# Shaping an antibody Fv against YktA

The target is the UPF0223 protein YktA from Bacillus subtilis: MEYQYPMNEDWTTEEAVDVIAFFQQVELAYEKGADREELLKAYRRFKEIVPGKAEEKKLCGEFEEQSTYSPYRTVKQARESDHAKIKM

The starting Fv is: VH: EVQLVQSGAEVKKPGSSVKVSCKASGGTFRNELTSWVRQAPGQGLEWMGVILPIYDKTNYAQKFQGRVTITADESTSTAYMELSSLRSEDTAVYYCARRVTPYDGLDASIYWGQGTLVTVSS VL: NFMLTQPHSVSESPGKTVTISCTRSSGSIRRNYVQWYQQRPGSAPTTVIYDDTIRPSGVPDRFSGSIDSSSNSASLTISGLKTEDEADYYCQSYDSSRDTGVFGGGTKLTVL

Co-folded model of the target and the binder:
């Protein structure tokens, strides 16, 4: 499936890459399994870039609409799991 | 395996243009930054610009604004840097560098191409 | 719009420890990632540290990166110096306001 990641034109290049990296961890979790520590690290960086809950919900909703993958459920499972690998 | 292979050395006349290619293998090229850096003989590294291919997002150092164009071809995983209106002080080794993030077992790092010598002389 | 200032050269004996500084002239050093590159004569650069402190796979653990907010600087520390560590070292960071990269001037490390 080919789609674009959500984008905010106000992000610097460093920020844009880090947001993409978070959504890639969500993809990896659904497709092959993601390392729990890497996924949570990417999410913390994503939250530094997108601290507001309304904007987070908007971006994650746009991603889920295009990909069918849920960033919310993925992060929730990573927080709650004892496993080193998160597979959705 | 992550690899960057650049096009071969070139000799150019002042006033002409050069286009250097950088072919990437491994990783997810469209989601990764590719930067261009040059090094004049006996000098340090000088940052020229960057592209994020998925959005065709480019940024250039002010010194090169108006003379440099960085592009990417996702179908071949190849980045290009074109520098126009060449002068003798543009003689340098030109490098591409690629930021690879952890994905699908790849080792995260910044990887460098082998460099392309561009000589500008009459 | 800032500079990254490195010492022009440093030297130290094999087995000892050297630290190369990289001082940011304006804005916080913590605002943007700092990378460290090693370049041996006649060779392309290679990455020894990225994102402030992370060592790529294959880089010896005697290489380490750190950030000091009080001096507004990054540092590359190389312990247990070996003759093969003799090289030029560059720090690099980003200017968020211009969204462009910035290199330090480079430091020549001599291992005597």
């Amino acid at each position: 499936m080919e789609y674009q990641y959500p984008m905010n034109e106000d992000w610097t290049t460093e920020e844009a890459v880090d947001v993409i990296a978070f959504f890639q961890q969500v993809e990896l979790a659904y497709e092959k399994g993601a390392d729990r520590e890497e996924l949570l690290k990417a999410y913390r960086r994503f939250k530094e870039i997108v601290p507001g809950k309304a904007e987070e919900k908007k971006l994650c909703g746009e991603f889920e609409e295009q990909s069918t993958y849920s960033p919310y459920r993925t992060v929730k499972q990573a927080r709650e799991s004892d496993h080193a690998k998160i597979k959705m | 395996e992550v690899q960057l292979v650049q096009s071969g050395a070139e000799v150019k006349k002042p006033g002409s243009s050069v286009k250097v290619s950088c072919k990437a293998s491994g990783g997810t090229f469209r989601n990764e930054l590719t930067s261009w850096v040059r090094q004049a003989p006996g000098q340090g590294l000088e940052w020229m610009g960057v592209i994020l291919p998925i959005y065709d997002k480019t940024n250039y150092a002010q010194k090169f604004q108006g003379r440099v164009t960085i592009t990417a071809d996702e179908s071949t995983s190849t980045a290009y840097m074109e520098l126009s209106s060449l002068r003798s002080e543009d003689t340098a080794v030109y490098y591409c560098a690629r930021r690879v993030t952890p994905y699908d077992g790849l080792d995260a790092s910044i990887y460098w191409g082998q460099g392309t010598l561009v000589t500008v002389s009459s | 719009n800032f500079m990254l200032t490195q010492p022009h050269s440093v030297s130290e004996s094999p087995g000892k420890t050297v630290t190369i500084s990289c001082t940011r002239s304006s804005g916080s050093i913590r605002r943007n990632y700092v990378q460290w590159y090693q370049q041996r004569p006649g060779s392309a650069p290679t990455t020894v540290i990225y994102d402030d402190t992370i060592r790529p796979s294959g880089v010896p653990d005697r290489f380490s990166g750190s950030i000091d907010s009080s001096s507004n600087s990054a540092s590359l520390t190389i312990s247990g110096l070996k003759t093969e560590d003799e090289a030029d070292y560059y720090c690099q960071s980003y200017d968020s306001s211009r969204d462009t990269g910035v290199f330090g001037g480079g430091t020549k490390l001599t291992v005597l």

The site combines loop residues near YktA's N-terminus, including Tyr5 and Met7, with a helical stretch from Thr13 to Leu28. Binder residues are marked VH or VL and numbered sequentially along each chain; unmarked residues are the target's. All structures and changes in binding are computed predictions, unconfirmed by measurement. Each round modifies the incumbent, the best design so far.

## Round 1: VH R30Y/N31F/P102Y

Consider VH R30Y/N31F/P102Y. Does it raise, lower, or preserve predicted binding?

Result: It lowers predicted binding sharply. VH Phe31 reaches Tyr5 but gives up the asparagine's contacts with Ile20 and Gln24. VH Tyr102 adds contacts with Gln25 and Leu28, evidently too little to compensate. The starting design stays.

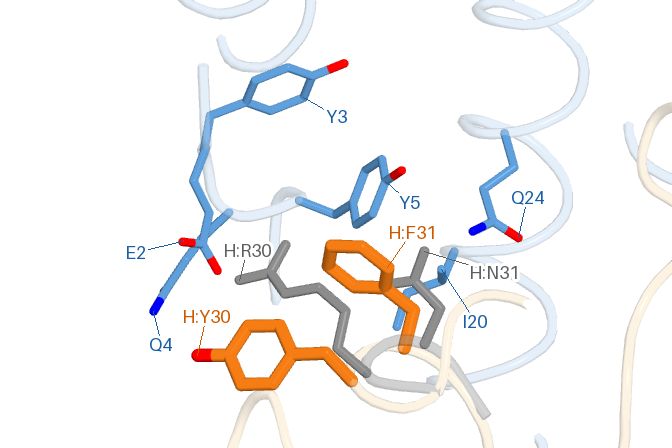
VH N31F/R30Y beside Tyr5, Ile20 and Gln24, with old side chains gray, new ones orange and target residues blue. Here and below, any dashes link polar atoms that lie close in one sampled model; some don't hold up in repeat predictions, and the text doesn't count them.

## Round 2: VH T28N/N31L, VL Y33K

Can the VH T28N/N31L, VL Y33K variant out-bind the incumbent in the model?

Result: Yes, it can, and it becomes the incumbent. VH Leu31 reaches Tyr5 while keeping Ile20 and Gln24, plausibly because leucine suits this largely nonpolar patch. The other swaps give up hydrogen bonds to Gln24, Glu14, Asp18 and Arg45, so those bonds appear dispensable.

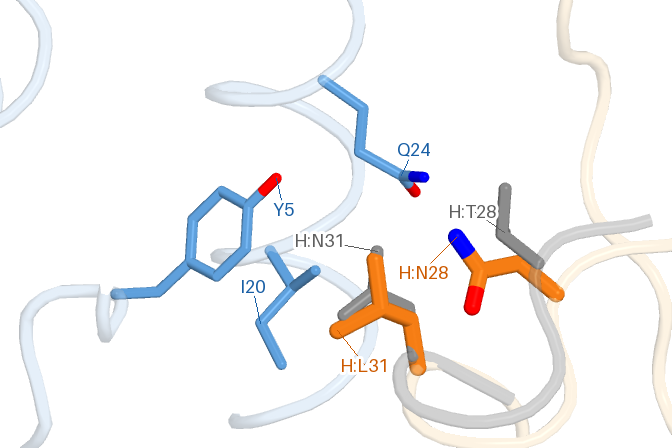
VH N31L/T28N with Tyr5, Ile20 and Gln24.

## Round 3: VH Y103E, VL I54Q/Y94N

Does VH Y103E with VL I54Q/Y94N reduce predicted binding?

Result: Yes, it reduces it. VH Glu103 loses the tyrosine's packing against Gln24 and sits near Glu31, where like charges probably repel. VL Asn94 trades packing against Glu14 for a hydrogen bond.

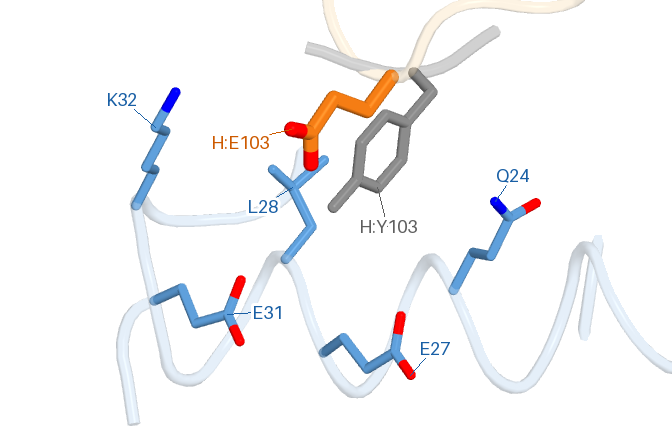
VH Y103E with Gln24, Leu28 and Glu31.

## Round 4: VH L31D/E32D/P102E

Does VH L31D/E32D/P102E give better predicted affinity than the incumbent has?

Result: No, far poorer. The model finds no reliable binding arrangement, so the new contacts are unknown. Putting a charge where VH Leu31 meets Tyr5 and Ile20 is one likely cost.

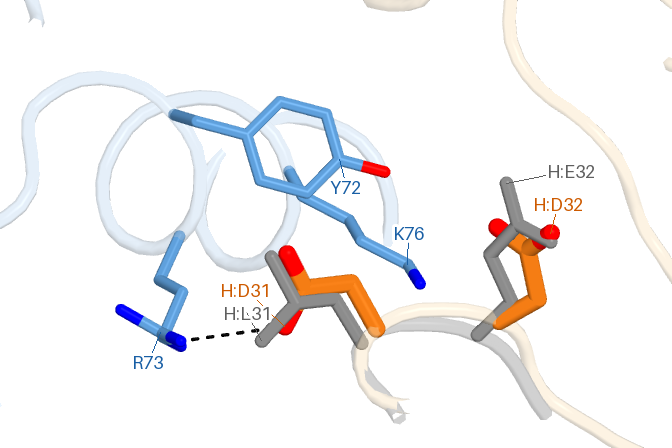
VH L31D/E32D near Tyr72, Arg73 and Lys76, with the old binder overlaid on the new pose.

## Round 5: VH Y55F, VL K33P/Y94H

Does VH Y55F with VL K33P/Y94H weaken modelled binding?

Result: No, it strengthens it, and all three swaps carry forward. Lacking the hydroxyl, VH Phe55 loses a hydrogen bond to the Tyr5 backbone but nestles against Tyr5 and Ile20 as well as Met7, a natural setting for a nonpolar ring. VL His94 still meets Glu14, and VL Pro33 makes no lasting contact. No swap can be credited alone.

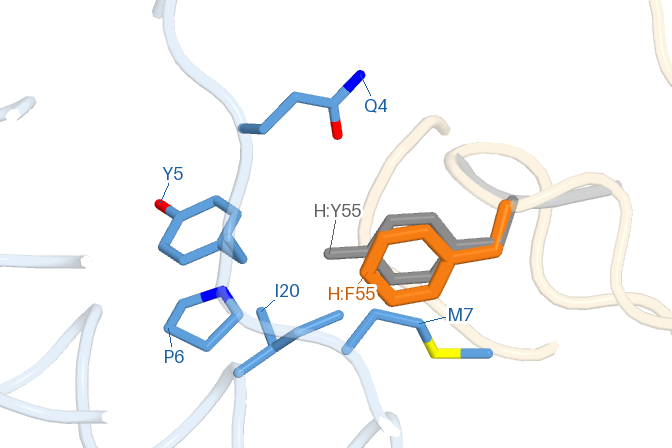
VH Y55F with Tyr5, Met7 and Ile20.

## Round 6: VH P53I, VL S96P/G101Y

Is VH P53I with VL S96P/G101Y expected to increase affinity?

Result: No; a decrease is expected. VL Tyr101 gains a hydrogen bond to Glu14, but VH Phe55 loses Ile20. VH position 53 stays off the target, so its proline may matter by shaping the loop.

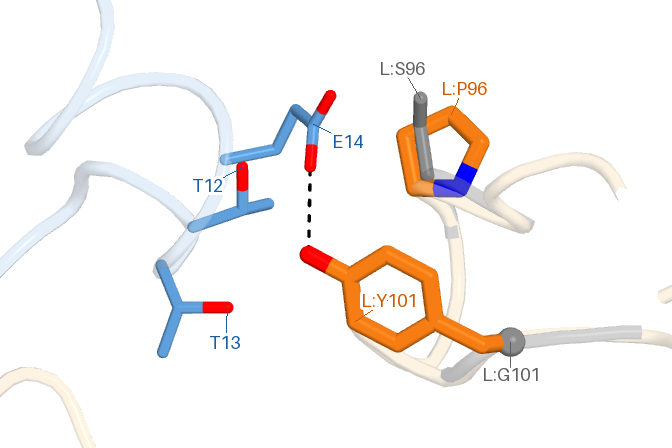
VL G101Y/S96P with Thr12, Thr13 and Glu14.

## Round 7: VH R30M/F55D, VL H94R

Consider VH R30M/F55D with VL H94R. Does it raise, lower, or preserve predicted binding?

Result: It lowers it greatly, leaving no trustworthy pose. Aspartate is probably a poor substitute for the VH Phe55 ring among Tyr5, Met7 and Ile20.

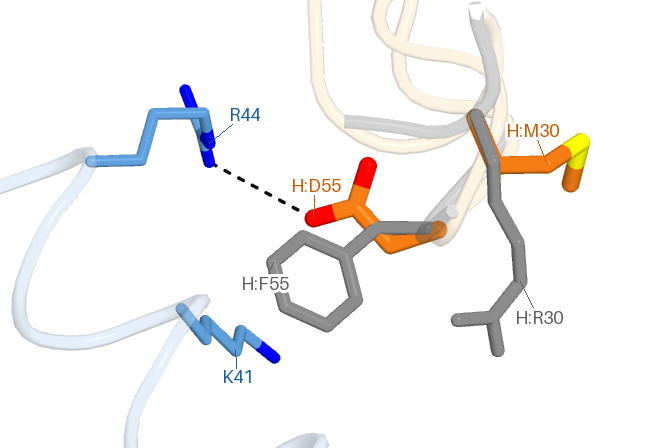
VH F55D/R30M near Lys41 and Arg44, with the old binder overlaid on the new pose.

## Round 8: VH E32D

Can the VH E32D variant out-bind the incumbent?

Result: No, it is predicted to fall short. VH Glu32 only grazes Val17, and the shorter aspartate keeps the charge without any stable contact. The contacts do not explain this loss.

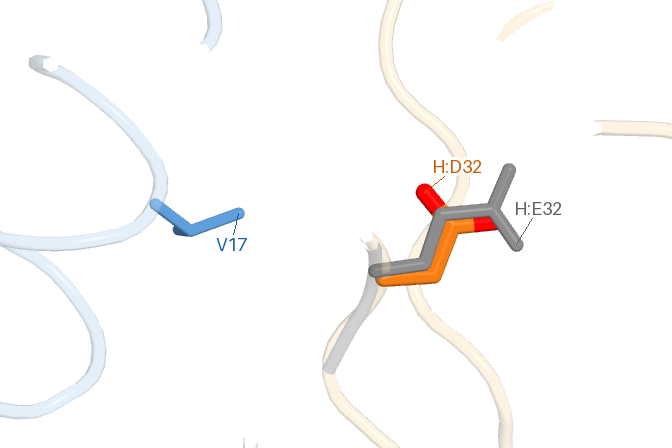
VH E32D beside Val17.

## Round 9: VH L31N/F55Y, VL H94Y

Does VH L31N/F55Y with VL H94Y reduce computed binding?

Result: Yes, by a wide margin. These restored starting residues add hydrogen bonds to Thr13 and the backbone of Tyr5 and Pro6, while VH Asn31 loses Tyr5. Nonpolar packing seems worth more here than extra polar bonds.

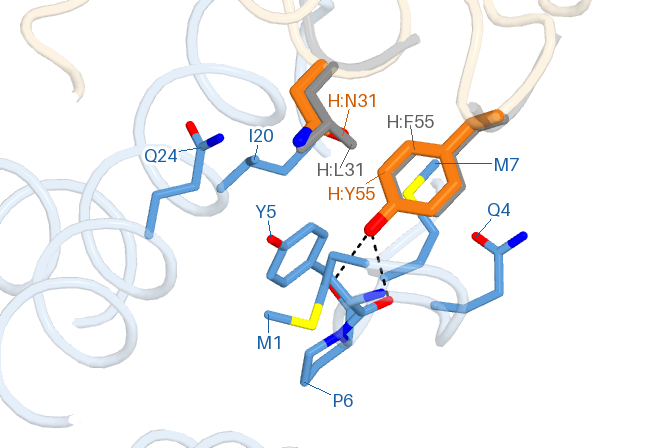
VH F55Y/L31N with Tyr5, Pro6, Met7 and Ile20.

## Round 10: VH L31V/Y103H, VL H94Y

Does VH L31V/Y103H with VL H94Y give better predicted affinity than the incumbent has?

Result: No, much poorer. The shorter VH Val31 misses Gln24, while VH His103 merely brushes it and loses Leu28. Thinner coverage of the helix may outweigh the hydrogen bond from VL Tyr94 to Thr13.

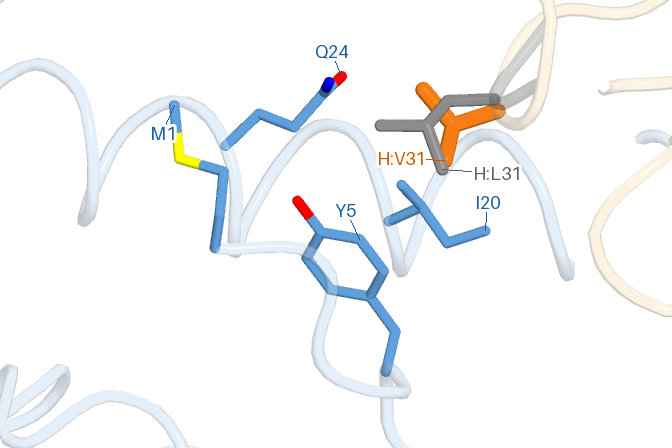
VH L31V with Tyr5, Ile20 and Gln24.

## Round 11: VH Y103P, VL R31K/S96P

Does VH Y103P with VL R31K/S96P weaken predicted binding?

Result: No, it strengthens it slightly, giving a new incumbent. VH Pro103 keeps Gln24 and Leu28, and its backbone takes over the hydrogen bond to Gln25 from VH Pro102. A compact ring apparently suffices. The VL swaps have little direct contact with the target.

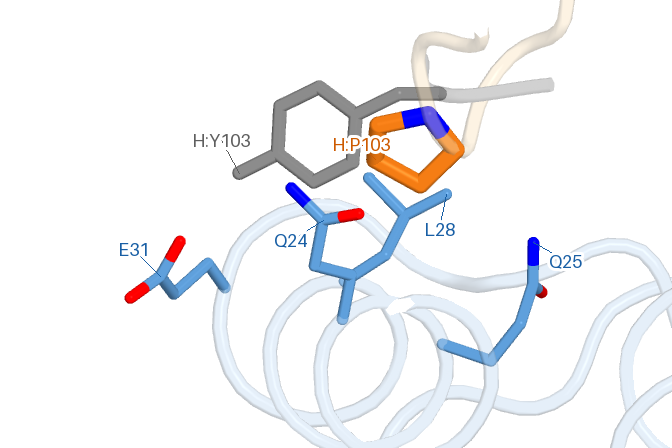
VH Y103P with Gln24, Gln25 and Leu28.

## Round 12: VH R99K, VL P96S/D99N

Is VH R99K with VL P96S/D99N expected to increase affinity?

Result: No; a large decrease is expected. VH Arg99 forms salt bridges with Glu14 and Asp18, whereas lysine reaches only Glu14. VL Asn99 keeps one hydrogen bond to Thr13 but loses the aspartate's packing and backbone bond there. Either conservative swap could be costly.

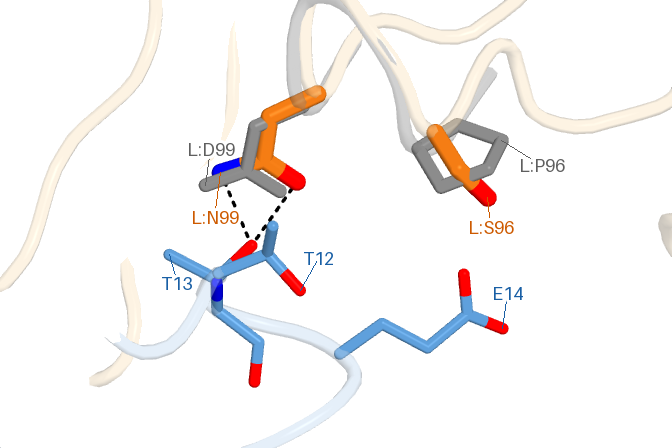
VL D99N/P96S with Thr12, Thr13 and Glu14.

## Round 13: VH E32D/F55I, VL H94N

Consider VH E32D/F55I with VL H94N. Does it raise, lower, or preserve modelled binding?

Result: It lowers it steeply, and the binder's placement becomes uncertain. VH E32D is already unfavorable alone, and removing the VH Phe55 ring from Tyr5, Met7, Ala16 and Ile20 probably compounds the loss.

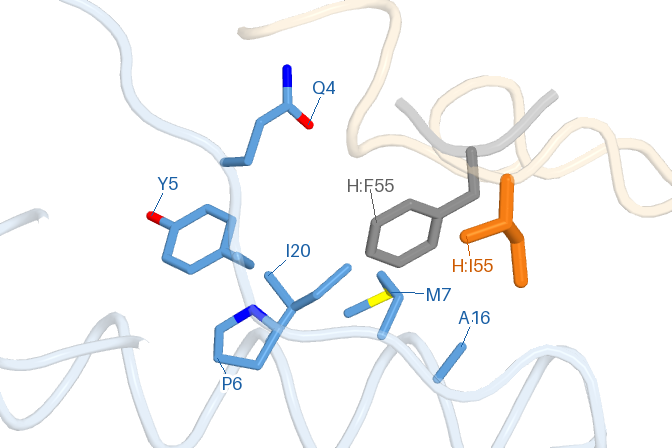
VH F55I with Tyr5, Met7, Ala16 and Ile20.

## Round 14: VH V50N

Can the VH V50N variant out-bind the incumbent in the model?

Result: Yes, narrowly, and the swap is kept. VH Asn50 touches Thr13 less than valine does, yet VH Leu31 gains Gln24, VH Leu52 gains Ile20, and the VH Ile54 backbone bonds to Gln4. Contacts with Val17 fade, suggesting a small, favorable resettling of the interface.

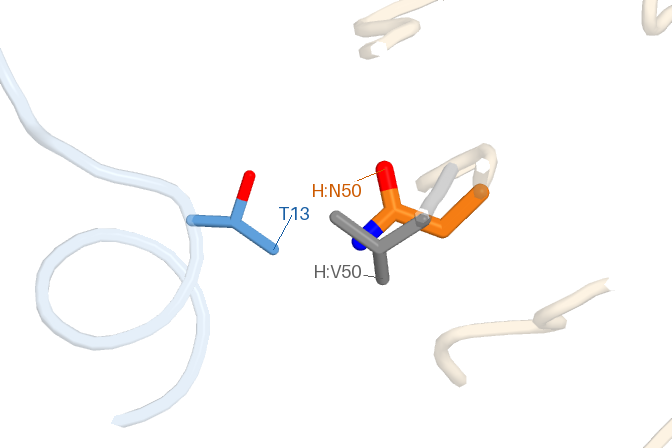
VH V50N beside Thr13.

## Round 15: VH L31I, VL P33T/D99Y

Does VH L31I with VL P33T/D99Y reduce predicted binding?

Result: Yes, severely. VH Ile31 keeps leucine's partners, but VL Tyr99 loses the aspartate's hydrogen bonds to Thr13. Together with round 12, this suggests that a small carboxylate suits the start of the helix.

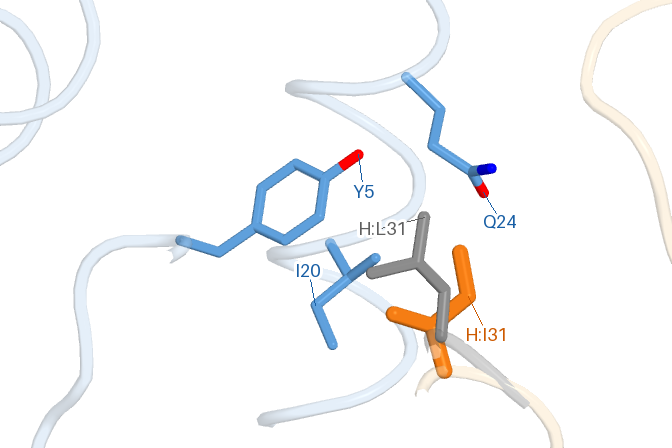
VH L31I with Tyr5, Ile20 and Gln24.

## Round 16: VH F55I, VL H94Y/P96H

Does VH F55I with VL H94Y/P96H give better computed affinity than the incumbent has?

Result: No, far poorer. No dependable complex emerges. Losing the broad packing of VH Phe55 is a plausible cause, though the VL swaps may contribute.

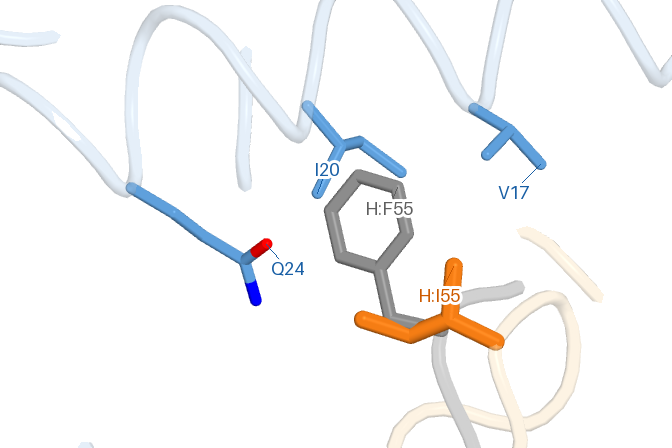
VH F55I near Val17, Ile20 and Gln24, with the old binder overlaid on the new pose.

## Round 17: VH I54V

Does VH I54V weaken binding?

Result: No, predicted binding looks unaffected, and the incumbent stays. VH Val54 only skims Gln4 and Tyr5, so the isoleucine's backbone hydrogen bond and packing there seem to add little.

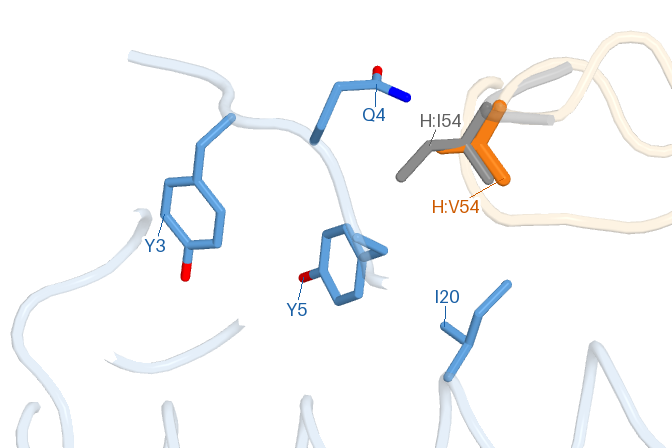
VH I54V with Gln4, Tyr5 and Ile20.

## Round 18: VH P103H

Is VH P103H expected to increase affinity?

Result: No; a decrease is expected. VH His103 gives up proline's packing against Gln24, Gln25 and Leu28, along with the backbone hydrogen bond to Gln25. This lone swap suggests that a close fit to the helix matters.

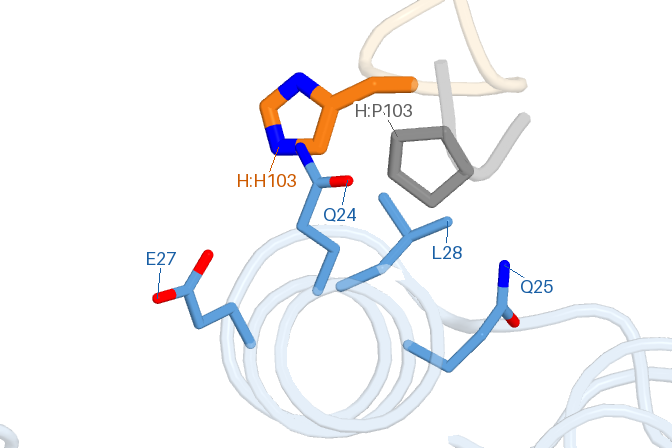
VH P103H with Gln24, Gln25, Glu27 and Leu28.

## Round 19: VH F55I, VL N32S/H94N

Consider VH F55I with VL N32S/H94N. Does it raise, lower, or preserve predicted binding?

Result: It lowers it. VH Ile55 holds only Met7, losing Tyr5, Pro6, Ala16 and Ile20. Both new VL residues hydrogen-bond to Glu14, making the missing aromatic ring the likelier cause.

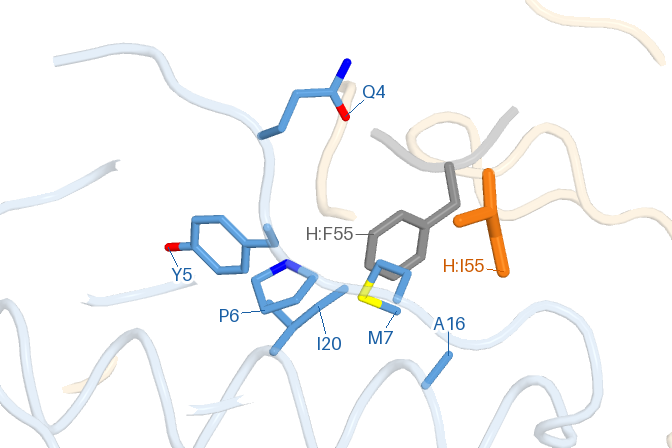
VH F55I with Tyr5, Pro6, Met7, Ala16 and Ile20.

## The final design

The best design is the round 14 incumbent, predicted to bind far better than the start. It carries VH T28N/N31L/V50N/Y55F/Y103P and VL R31K/Y33P/Y94H/S96P.

Its sequence is: VH: EVQLVQSGAEVKKPGSSVKVSCKASGGNFRLELTSWVRQAPGQGLEWMGNILPIFDKTNYAQKFQGRVTITADESTSTAYMELSSLRSEDTAVYYCARRVTPPDGLDASIYWGQGTLVTVSS VL: NFMLTQPHSVSESPGKTVTISCTRSSGSIRKNPVQWYQQRPGSAPTTVIYDDTIRPSGVPDRFSGSIDSSSNSASLTISGLKTEDEADYYCQSHDPSRDTGVFGGGTKLTVL

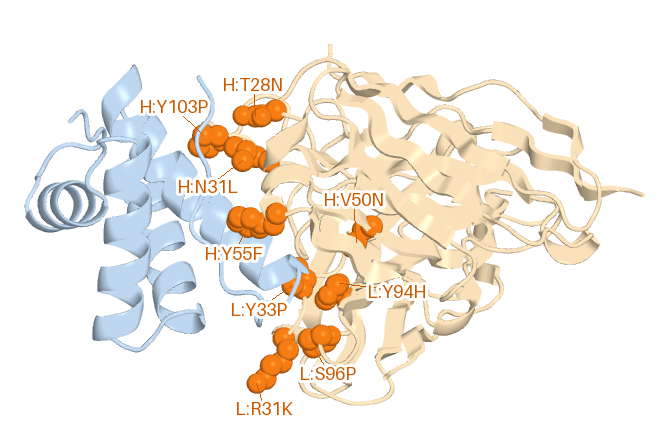
The final complex, with the target pale blue, the binder pale orange and changed side chains as orange spheres.

## What YktA wants from a binder

The predictions favor nonpolar coverage of the patch around Tyr5, Met7 and Ile20, with phenylalanine at VH 55 and leucine at VH 31. At VH 103 they favor a ring that lies against Gln24 and Leu28, as proline and tyrosine do.

Near the start of the helix they favor polar partners: VL Asp99 for Thr13, and VL Asn32 and VL His94 for Glu14. Keeping VH Arg99 also looks prudent. Most of these preferences are inferred from combined swaps.

The predictions argue against aspartate at VH 31 or 55, isoleucine at VH 55, glutamate or histidine at VH 103, and shortening VH Glu32. They also discourage adding hydrogen bonds at the expense of the nonpolar packing.